# Fitting a nanobody to an anti-sigma factor antagonist

A binder at this site has to cover greasy leucine, isoleucine and valine side chains without stranding the serines, arginines and aspartate around them. Burying hydrocarbon is generally favorable, but burying a polar group without a partner has a cost. The target is an anti-sigma factor antagonist from Candidatus Marinimicrobia, and the binder is a nanobody (VHH).

Target sequence: MKYSHDQVGDTLIFRIEEHRLHTALSVEVKEKLDELLQNKEVKNLLFNLSMVKSIDSSGLSSLLFGRRLIADREGKCLIINPQPKVTSLMRIARLDTVFIIHDDEGSALKSL

Starting nanobody: EVQLVESGGGLVQAGGSLRLSCVASGIASNFDLMAWYRQPPGNERDWVATIIVDWDNYADSVKGRFTVSRDNAKNTLYLQMNSLEPEDTATYYCWDLELQIWGQGTLVTVSS

Here is the predicted structure of the unmutated complex.
Amino acid sequence: MKYSHDQVGDTLIFRIEEHRLHTALSVEVKEKLDELLQNKEVKNLLFNLSMVKSIDSSGLSSLLFGRRLIADREGKCLIINPQPKVTSLMRIARLDTVFIIHDDEGSALKSL
Amino acid sequence: EVQLVESGGGLVQAGGSLRLSCVASGIASNFDLMAWYRQPPGNERDWVATIIVDWDNYADSVKGRFTVSRDNAKNTLYLQMNSLEPEDTATYYCWDLELQIWGQGTLVTVSS
Repeated sequence: MKYSHDQVGDTLIFRIEEHRLHTALSVEVKEKLDELLQNKEVKNLLFNLSMVKSIDSSGLSSLLFGRRLIADREGKCLIINPQPKVTSLMRIARLDTVFIIHDDEGSALKSL
Repeated sequence: EVQLVESGGGLVQAGGSLRLSCVASGIASNFDLMAWYRQPPGNERDWVATIIVDWDNYADSVKGRFTVSRDNAKNTLYLQMNSLEPEDTATYYCWDLELQIWGQGTLVTVSS
């Protein structure tokens, strides 16, 4: 899968650089998160979804998986720049009260 | 065509319990992205619960009293409602968020 990650302080930025966050990609996302979050210094997680055009139930489950790992550390899990179709599905599913949404990584990092 | 049909509604005394069912007809839904809504008489539809794969969440007013579950072999979504109160009186709908289809509704009346 095309992705990138950075760490800024105790915050891991995970950027999904694919257009479709569906079943096969969701498995890879969970595997990479599990690997990267073995680093116990990571307290917060930012998902950058700016390139993601489409998400299904498996994709949503992968985001919730990362959130659960961070919640065990009393940290925050944020969503960066979701496109309108993704935002609409998240609102209908009531995930907009579960994730904090920001327009860009800078504003998200400042909120932490 | 896929249709959702709710059942199990009826008249119950306050403090009682009911179990609602939502059955899919036609080509099976996987029920991985589902919600329950309710519409009190003269009011708009209110969110009750969401289920995403193995994650669920509830409106504050029903948390601890209502439980969502599913049986994918039977293409059935359940809402177990315990400790019912008169303000739970409503028509209850299931919604498949992935297919964007609503069920027909089942009426629950809670008498004091």

Every structure and outcome here comes from computer prediction, and none from an experiment. Each mutant is built from and compared with the parent, the best design so far. All mutations are in the nanobody, and residues are numbered sequentially along each chain rather than by an antibody scheme.

## 1. What does serine do in place of threonine at position 50?

With p.Thr50Ser, predicted affinity is much lower. The binder's Thr50, in CDR2, rests against target Ala93 and hydrogen-bonds to its backbone. Serine loses the bond and only grazes Ala93, although binder Leu33 gains contact with target Ser57. Since serine also has a hydroxyl, threonine's methyl group probably both fills space and holds the hydroxyl in position.

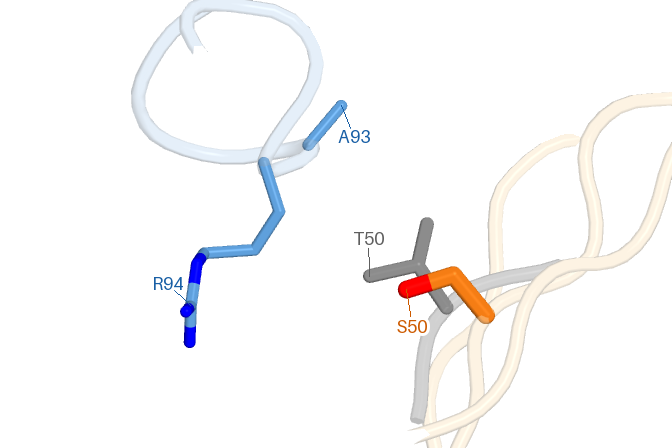
The p.Thr50Ser site with target Ala93 and Arg94, showing the old side chain in gray, the new in orange and target residues in blue. Dashes in these pictures mark polar contacts in a single prediction; the text goes by what most predictions agree on, which may be fewer bonds.

## 2. How does leucine at 52 fare alongside glutamate at 100?

Together, p.Ile52Leu and p.Gln100Glu weaken the modelled interaction. Leu52 keeps isoleucine's contacts with target Leu60, Leu64 and Leu95 and adds Ser57, while binder Glu98 gains hydrogen bonds to that serine. However, binder Leu33 loses target Leu60, and binder Val53 loses target Ser57. Neither residue at position 100, in CDR3, touches the target consistently.

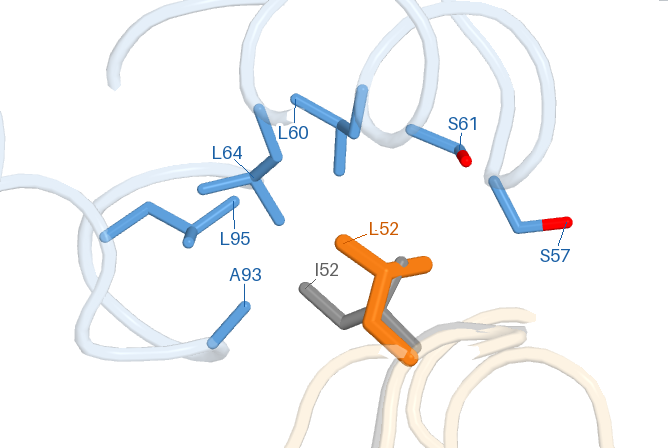
The p.Ile52Leu site, with target Ser57, Leu60, Leu64 and Leu95 among the residues drawn.

## 3. What comes of phenylalanine at 33 and aspartate at 50?

The mutant with p.Leu33Phe and p.Thr50Asp is expected to be a far weaker binder. In the parent, CDR1's Leu33 lies against target Leu60 and Leu89, and Thr50 bonds to target Ala93. The mutant cannot be placed reliably, so its contacts are unknown. Crowding by the ring or burial of the new charge could be responsible.

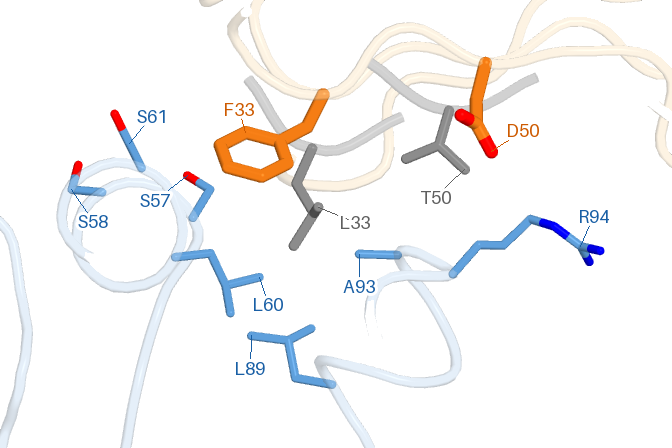
The p.Leu33Phe and p.Thr50Asp sites, with target residues including Leu60, Leu89 and Ala93.

## 4. Does the length of the acid at 98 matter?

Predicted affinity decreases with p.Glu98Asp, which shortens this CDR3 side chain by one carbon. Both acids only brush target Asp56 and Ser57, so the contacts do not explain the decline.

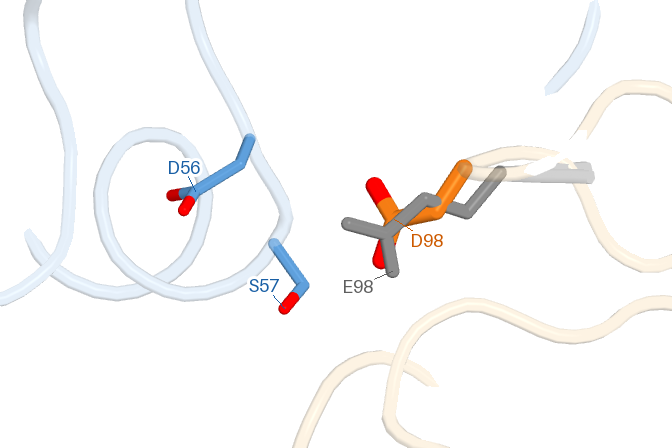
The p.Glu98Asp site with target Asp56 and Ser57.

## 5. What does leucine at 52 do alone?

By itself, p.Ile52Leu is predicted to be harmful. Much of the pattern of mutant 2 returns: Leu52 adds target Ser57 and binder Glu98 bonds to its backbone, while binder Leu33 and Val53 lose target Leu60 and Ser57, respectively. Moving the side chain's branch point seems to unsettle neighboring residues in this parent, with no need for the mutation at 100.

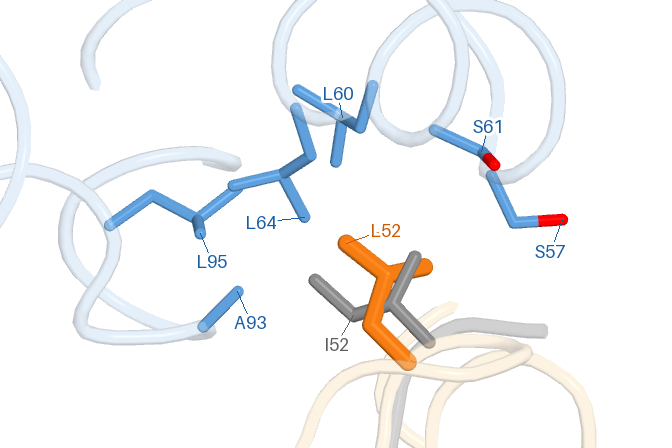
The p.Ile52Leu site, shown with target Ser57, Leu60, Ser61, Leu64, Ala93 and Leu95.

## 6. What happens with glycine at 32, phenylalanine at 55 and leucine at 57?

Combining p.Asp32Gly, p.Trp55Phe and p.Asn57Leu leaves predicted affinity about the same. In CDR2, Trp55 covers target Leu64, Leu95 and Val98, whereas Phe55 shifts to Ser61, Leu64, Phe65 and Arg68. Binder Leu57 meets target Arg94, Leu95 and Val98, where asparagine only skimmed Val98, so it may compensate for the ring's move.

Position 32, in CDR1, stays marginal to target Ser57, whose backbone gains a bond from binder Glu98. The starting design remains the parent.

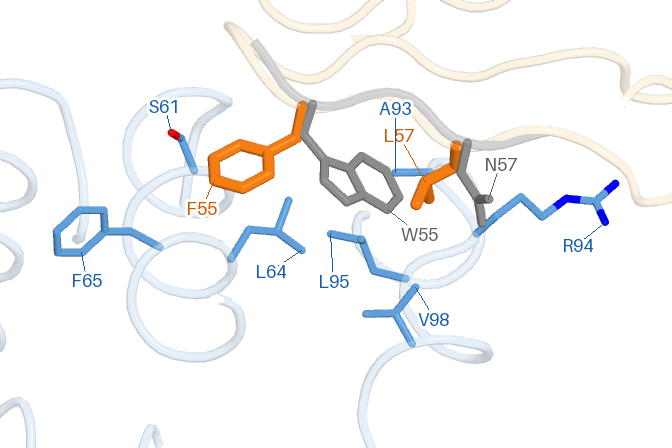
The p.Trp55Phe and p.Asn57Leu sites, with target residues including Leu64, Phe65, Arg94, Leu95 and Val98.

## 7. How do acids at 32 and 97 combine with proline at 98?

The modelled interaction gets much weaker with p.Asp32Glu, p.Leu97Asp and p.Glu98Pro, and no dependable binding arrangement emerges. Of the original residues, only CDR3's Leu97 makes substantial contact, with target Ile92 and Ala93. A charge probably suits that nonpolar spot poorly, but proline could also distort the loop.

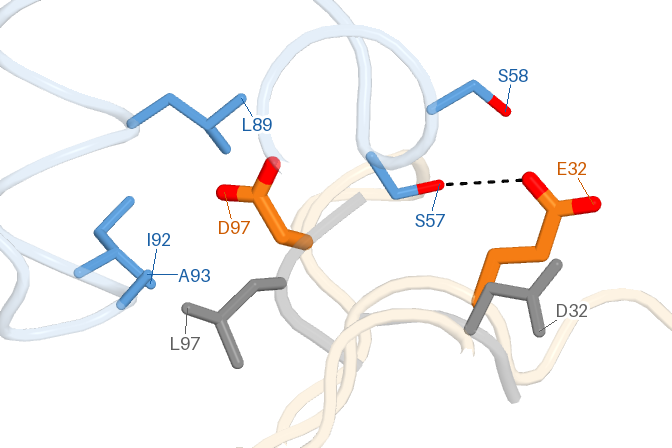
The p.Leu97Asp and p.Asp32Glu sites, with target residues including Ser57, Ile92 and Ala93.

## 8. What is the effect of larger hydrophobic residues at 50 and 97?

Predicted affinity is lower with p.Thr50Ile and p.Leu97Phe. Isoleucine still touches target Ala93 but has no hydroxyl for the backbone bond. Phe97 keeps leucine's partners, target Ile92 and Ala93, yet binder Trp95 loses Ile92. New contacts from binder Leu33 and Glu98 to target Ser57 apparently fail to offset these losses, and either mutation could be the cause.

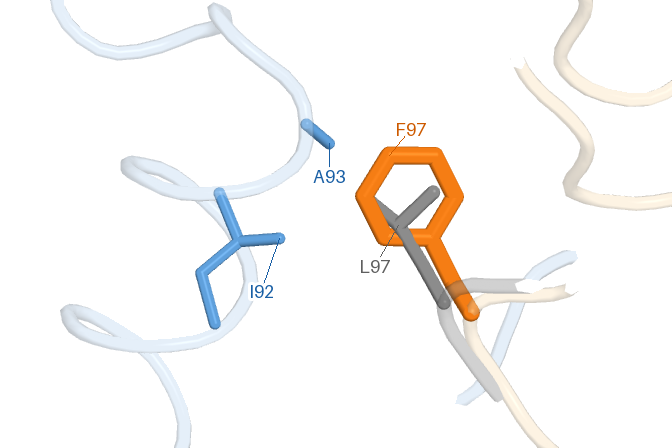
The p.Leu97Phe site with target Ile92 and Ala93.

## 9. What if glycine at 32 and phenylalanine at 55 accompany leucine at 52?

With p.Asp32Gly, p.Ile52Leu and p.Trp55Phe, predicted affinity increases, and this mutant becomes the parent. Phe55 keeps tryptophan's partners, target Leu64, Leu95 and Val98, while Leu52 now lies against target Leu60 and Ser61. Gly32 still makes little contact.

Binder Leu33 trades target Leu60 for Ala93 and forms a hydrogen bond from its backbone to target Ser57. Framework Tyr37 bonds to the backbone of target Ile92, while binder Val53 loses target Ser57 and Ser61. Since leucine at 52 was unfavorable alone, the gain seems to depend on its companions, perhaps through a reseating of the loops.

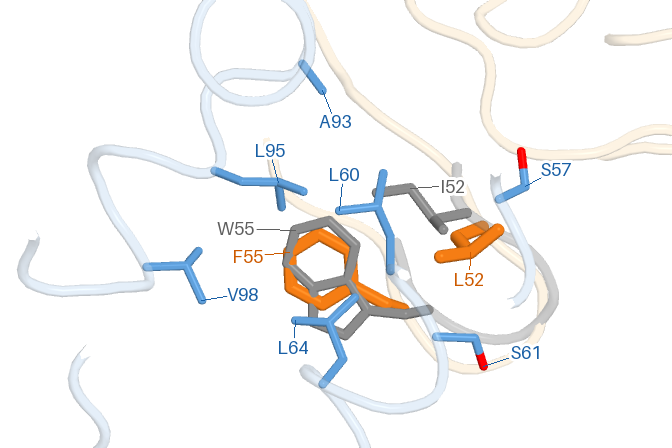
The p.Ile52Leu and p.Trp55Phe sites, with target residues including Leu60, Ser61, Leu64, Leu95 and Val98.

## 10. What does glutamate do at position 53?

The mutant carrying p.Val53Glu is expected to be a stronger binder and is carried forward. Valine at this CDR2 position has no consistent partner in the parent, whereas glutamate hydrogen-bonds to target Ser61. Neighboring binder Asp54 also gains a salt bridge with target Arg68. A longer, polar side chain appears to suit this edge of the hydrophobic patch.

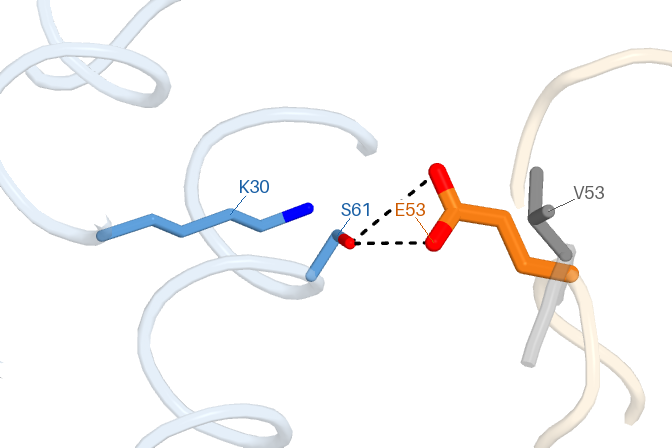
The p.Val53Glu site with target Lys30 and Ser61.

## 11. How do polar groups at 52, 55 and 97 behave?

Predicted affinity falls sharply with p.Leu52Gln, p.Phe55Tyr and p.Leu97Ser. Gln52 exchanges target Leu60 and Ser61 for Leu64 and a bond to the Ser57 backbone. Tyr55 keeps phenylalanine's contacts. Ser97 bonds to target Ser57 but gives up target Asp56 and Leu89, which Leu97 touches in this parent.

Binder Glu53 also gains a salt bridge with target Lys30, and binder Leu33 reaches target Leu60 and Leu95. The added polar bonds probably cannot repay the removal of two leucines, though no mutation is tested separately.

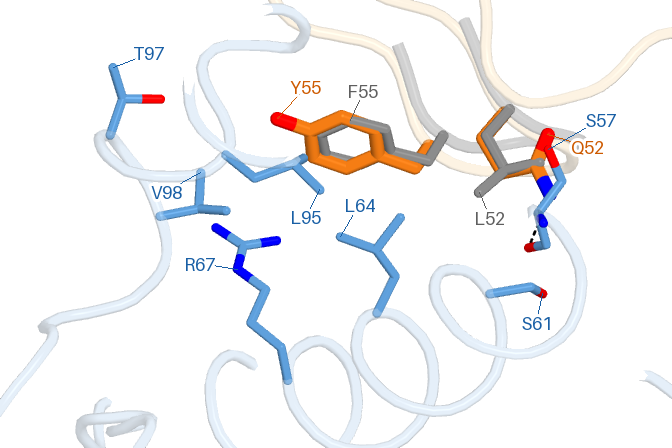
The p.Phe55Tyr and p.Leu52Gln sites, with target residues including Ser57, Ser61, Leu64, Leu95 and Val98.

## 12. What follows when the glutamates at 53 and 98 are replaced?

The pair p.Glu53Ile and p.Glu98Thr is predicted to be very harmful, and the model cannot settle on a complex. In the parent, Glu53 bonds to target Ser61, and Glu98 to both the side chain and backbone of target Ser57. Isoleucine cannot make such side-chain bonds and threonine may be too short, so both attachments could be lost.

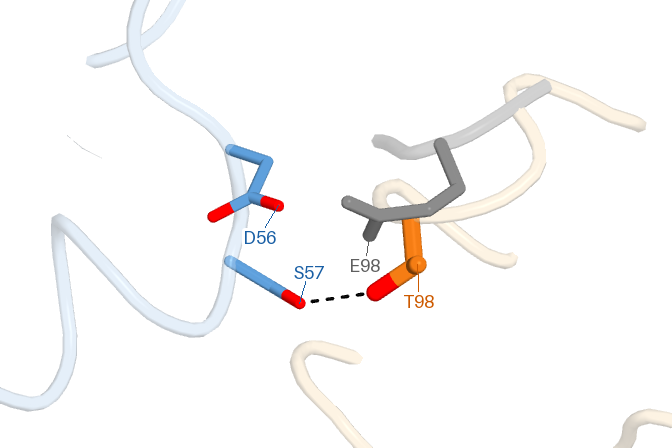
The p.Glu98Thr site with target Asp56 and Ser57.

## 13. How does leucine at 57 pair with aspartate at 98?

The modelled interaction gets stronger with p.Asn57Leu and p.Glu98Asp, making this the new parent. Leu57 settles against target Arg94 and Val98, which asparagine only grazed. Asp98 retains glutamate's bonds to target Ser57 and remains near the like-charged target Asp56. Binder Tyr37, Thr50 and Leu97 gain contact with target Ile92, Ala93 and Leu60, respectively.

Extra nonpolar contact is a plausible explanation. Still, both mutations appeared without benefit in mutants of the starting design, and neither is isolated here.

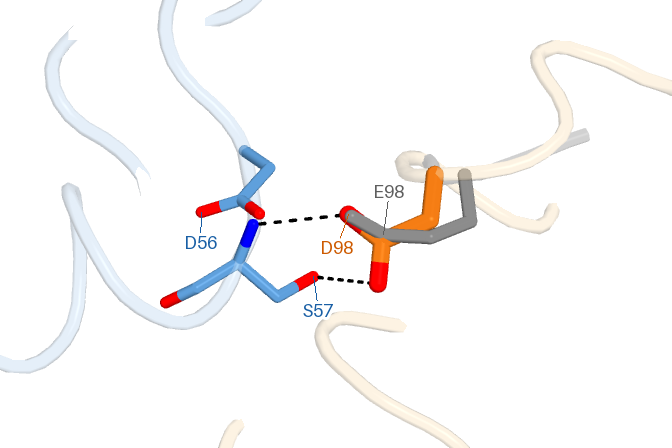
The p.Glu98Asp site beside target Asp56 and Ser57.

## 14. What about leucine at 55, alanine at 57 and lysine at 97?

Predicted affinity is far lower with p.Phe55Leu, p.Leu57Ala and p.Leu97Lys, and the binder's placement becomes uncertain. The parent's Phe55 and Leu57 together cover target Leu64, Arg94, Leu95 and Val98, and smaller residues may leave gaps. Lysine also brings a charge to where binder Leu97 meets target Leu60 and Leu89, despite a possible attraction to target Asp56.

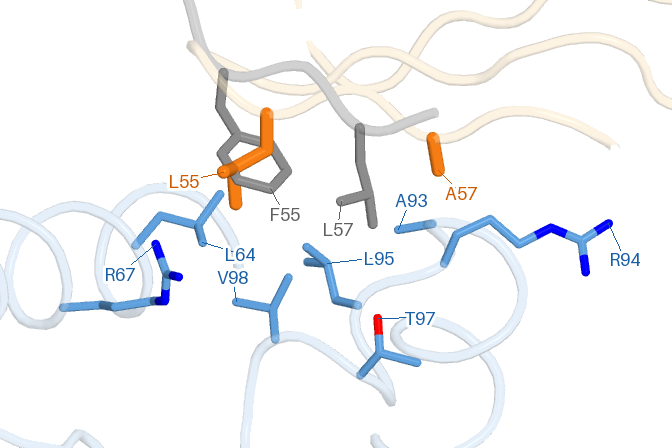
The p.Phe55Leu and p.Leu57Ala sites, with target residues including Leu64, Arg94, Leu95 and Val98.

## 15. What results from threonines at 32 and 55 with tyrosine at 98?

With p.Gly32Thr, p.Phe55Thr and p.Asp98Tyr, the nanobody is expected to be a much weaker binder. No trustworthy complex is available to apportion the loss. The mutations remove the ring covering target Leu64, Leu95 and Val98 and the acid bonded to target Ser57, and may also restrict the CDR1 backbone.

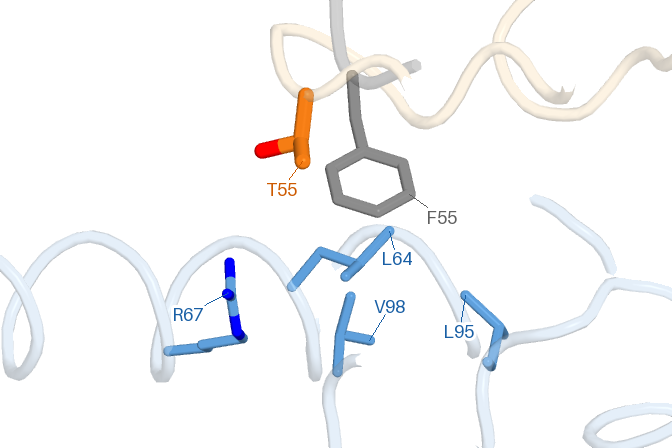
The p.Phe55Thr site with target Leu64, Arg67, Leu95 and Val98.

## 16. What does aspartate do at position 33?

Alone, p.Leu33Asp greatly decreases predicted affinity. Leu33 touches target Ala93 and bonds through its own backbone to target Ser57. Aspartate touches and bonds to Ser57 but leaves Ala93. Binder Leu52 also loses target Leu60 and Ser61, and binder Phe55 loses target Leu95. This suggests that Leu33 supports the surrounding hydrophobic fit in a way that a small charged residue cannot.

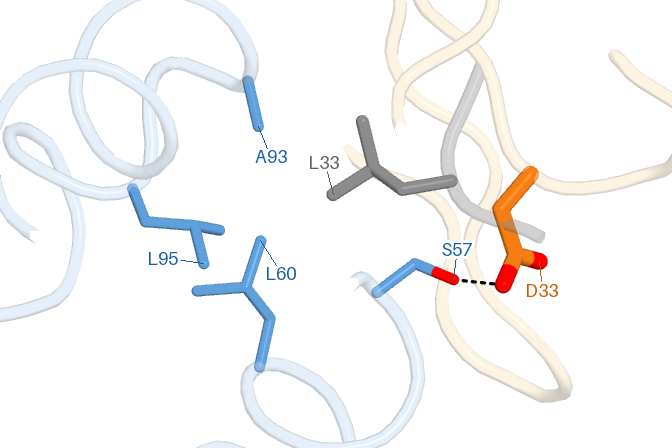
The p.Leu33Asp site with target Ser57, Leu60, Ala93 and Leu95.

## Which design comes out ahead?

Mutant 13 is the best overall, with a confidently modelled interface and much higher predicted affinity than the starting design. It carries p.Asp32Gly, p.Ile52Leu, p.Val53Glu, p.Trp55Phe, p.Asn57Leu and p.Glu98Asp.

Final nanobody: EVQLVESGGGLVQAGGSLRLSCVASGIASNFGLMAWYRQPPGNERDWVATILEDFDLYADSVKGRFTVSRDNAKNTLYLQMNSLEPEDTATYYCWDLDLQIWGQGTLVTVSS

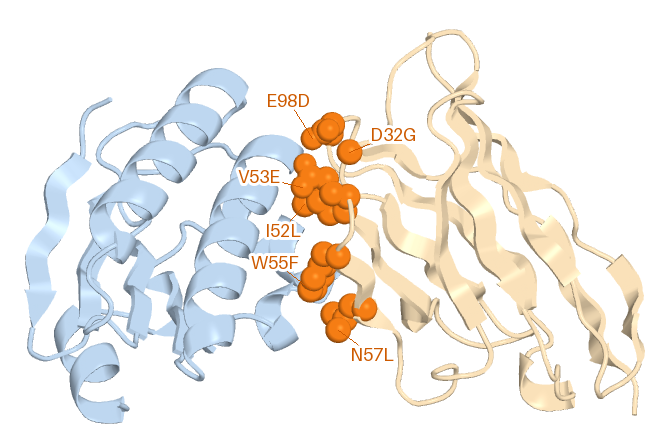
The final complex, with the target in pale blue, the binder in pale orange and side chains that differ from the start as orange spheres.

## What does this target want from a binder?

The predictions favor a fitted hydrophobic center. Binder leucines at 33, 52, 57 and 97 and an aromatic ring at 55 cover target Leu60, Leu64, Leu89, Ala93, Leu95 and Val98. Binder Trp95 adds contact with target Leu89 and Ile92, and Trp47 with target Arg94, though neither tryptophan is varied.

Around that center, they favor well-placed polar groups. Binder Thr50 and Tyr37 bond to the target backbone at Ala93 and Ile92. Acids at binder positions 53, 54 and 98 pair with target Ser61, Arg68 and Ser57, respectively. The preferred residues at 52 and 98 appear to depend on the rest of the binder.

The clearest changes to avoid are serine at 50 and aspartate at 33, each predicted to be very harmful alone. Combinations that put polar or charged residues at 52 or 97, remove the ring at 55, or strip the acids from 53 and 98 are also disfavored, although the individual contributions remain uncertain.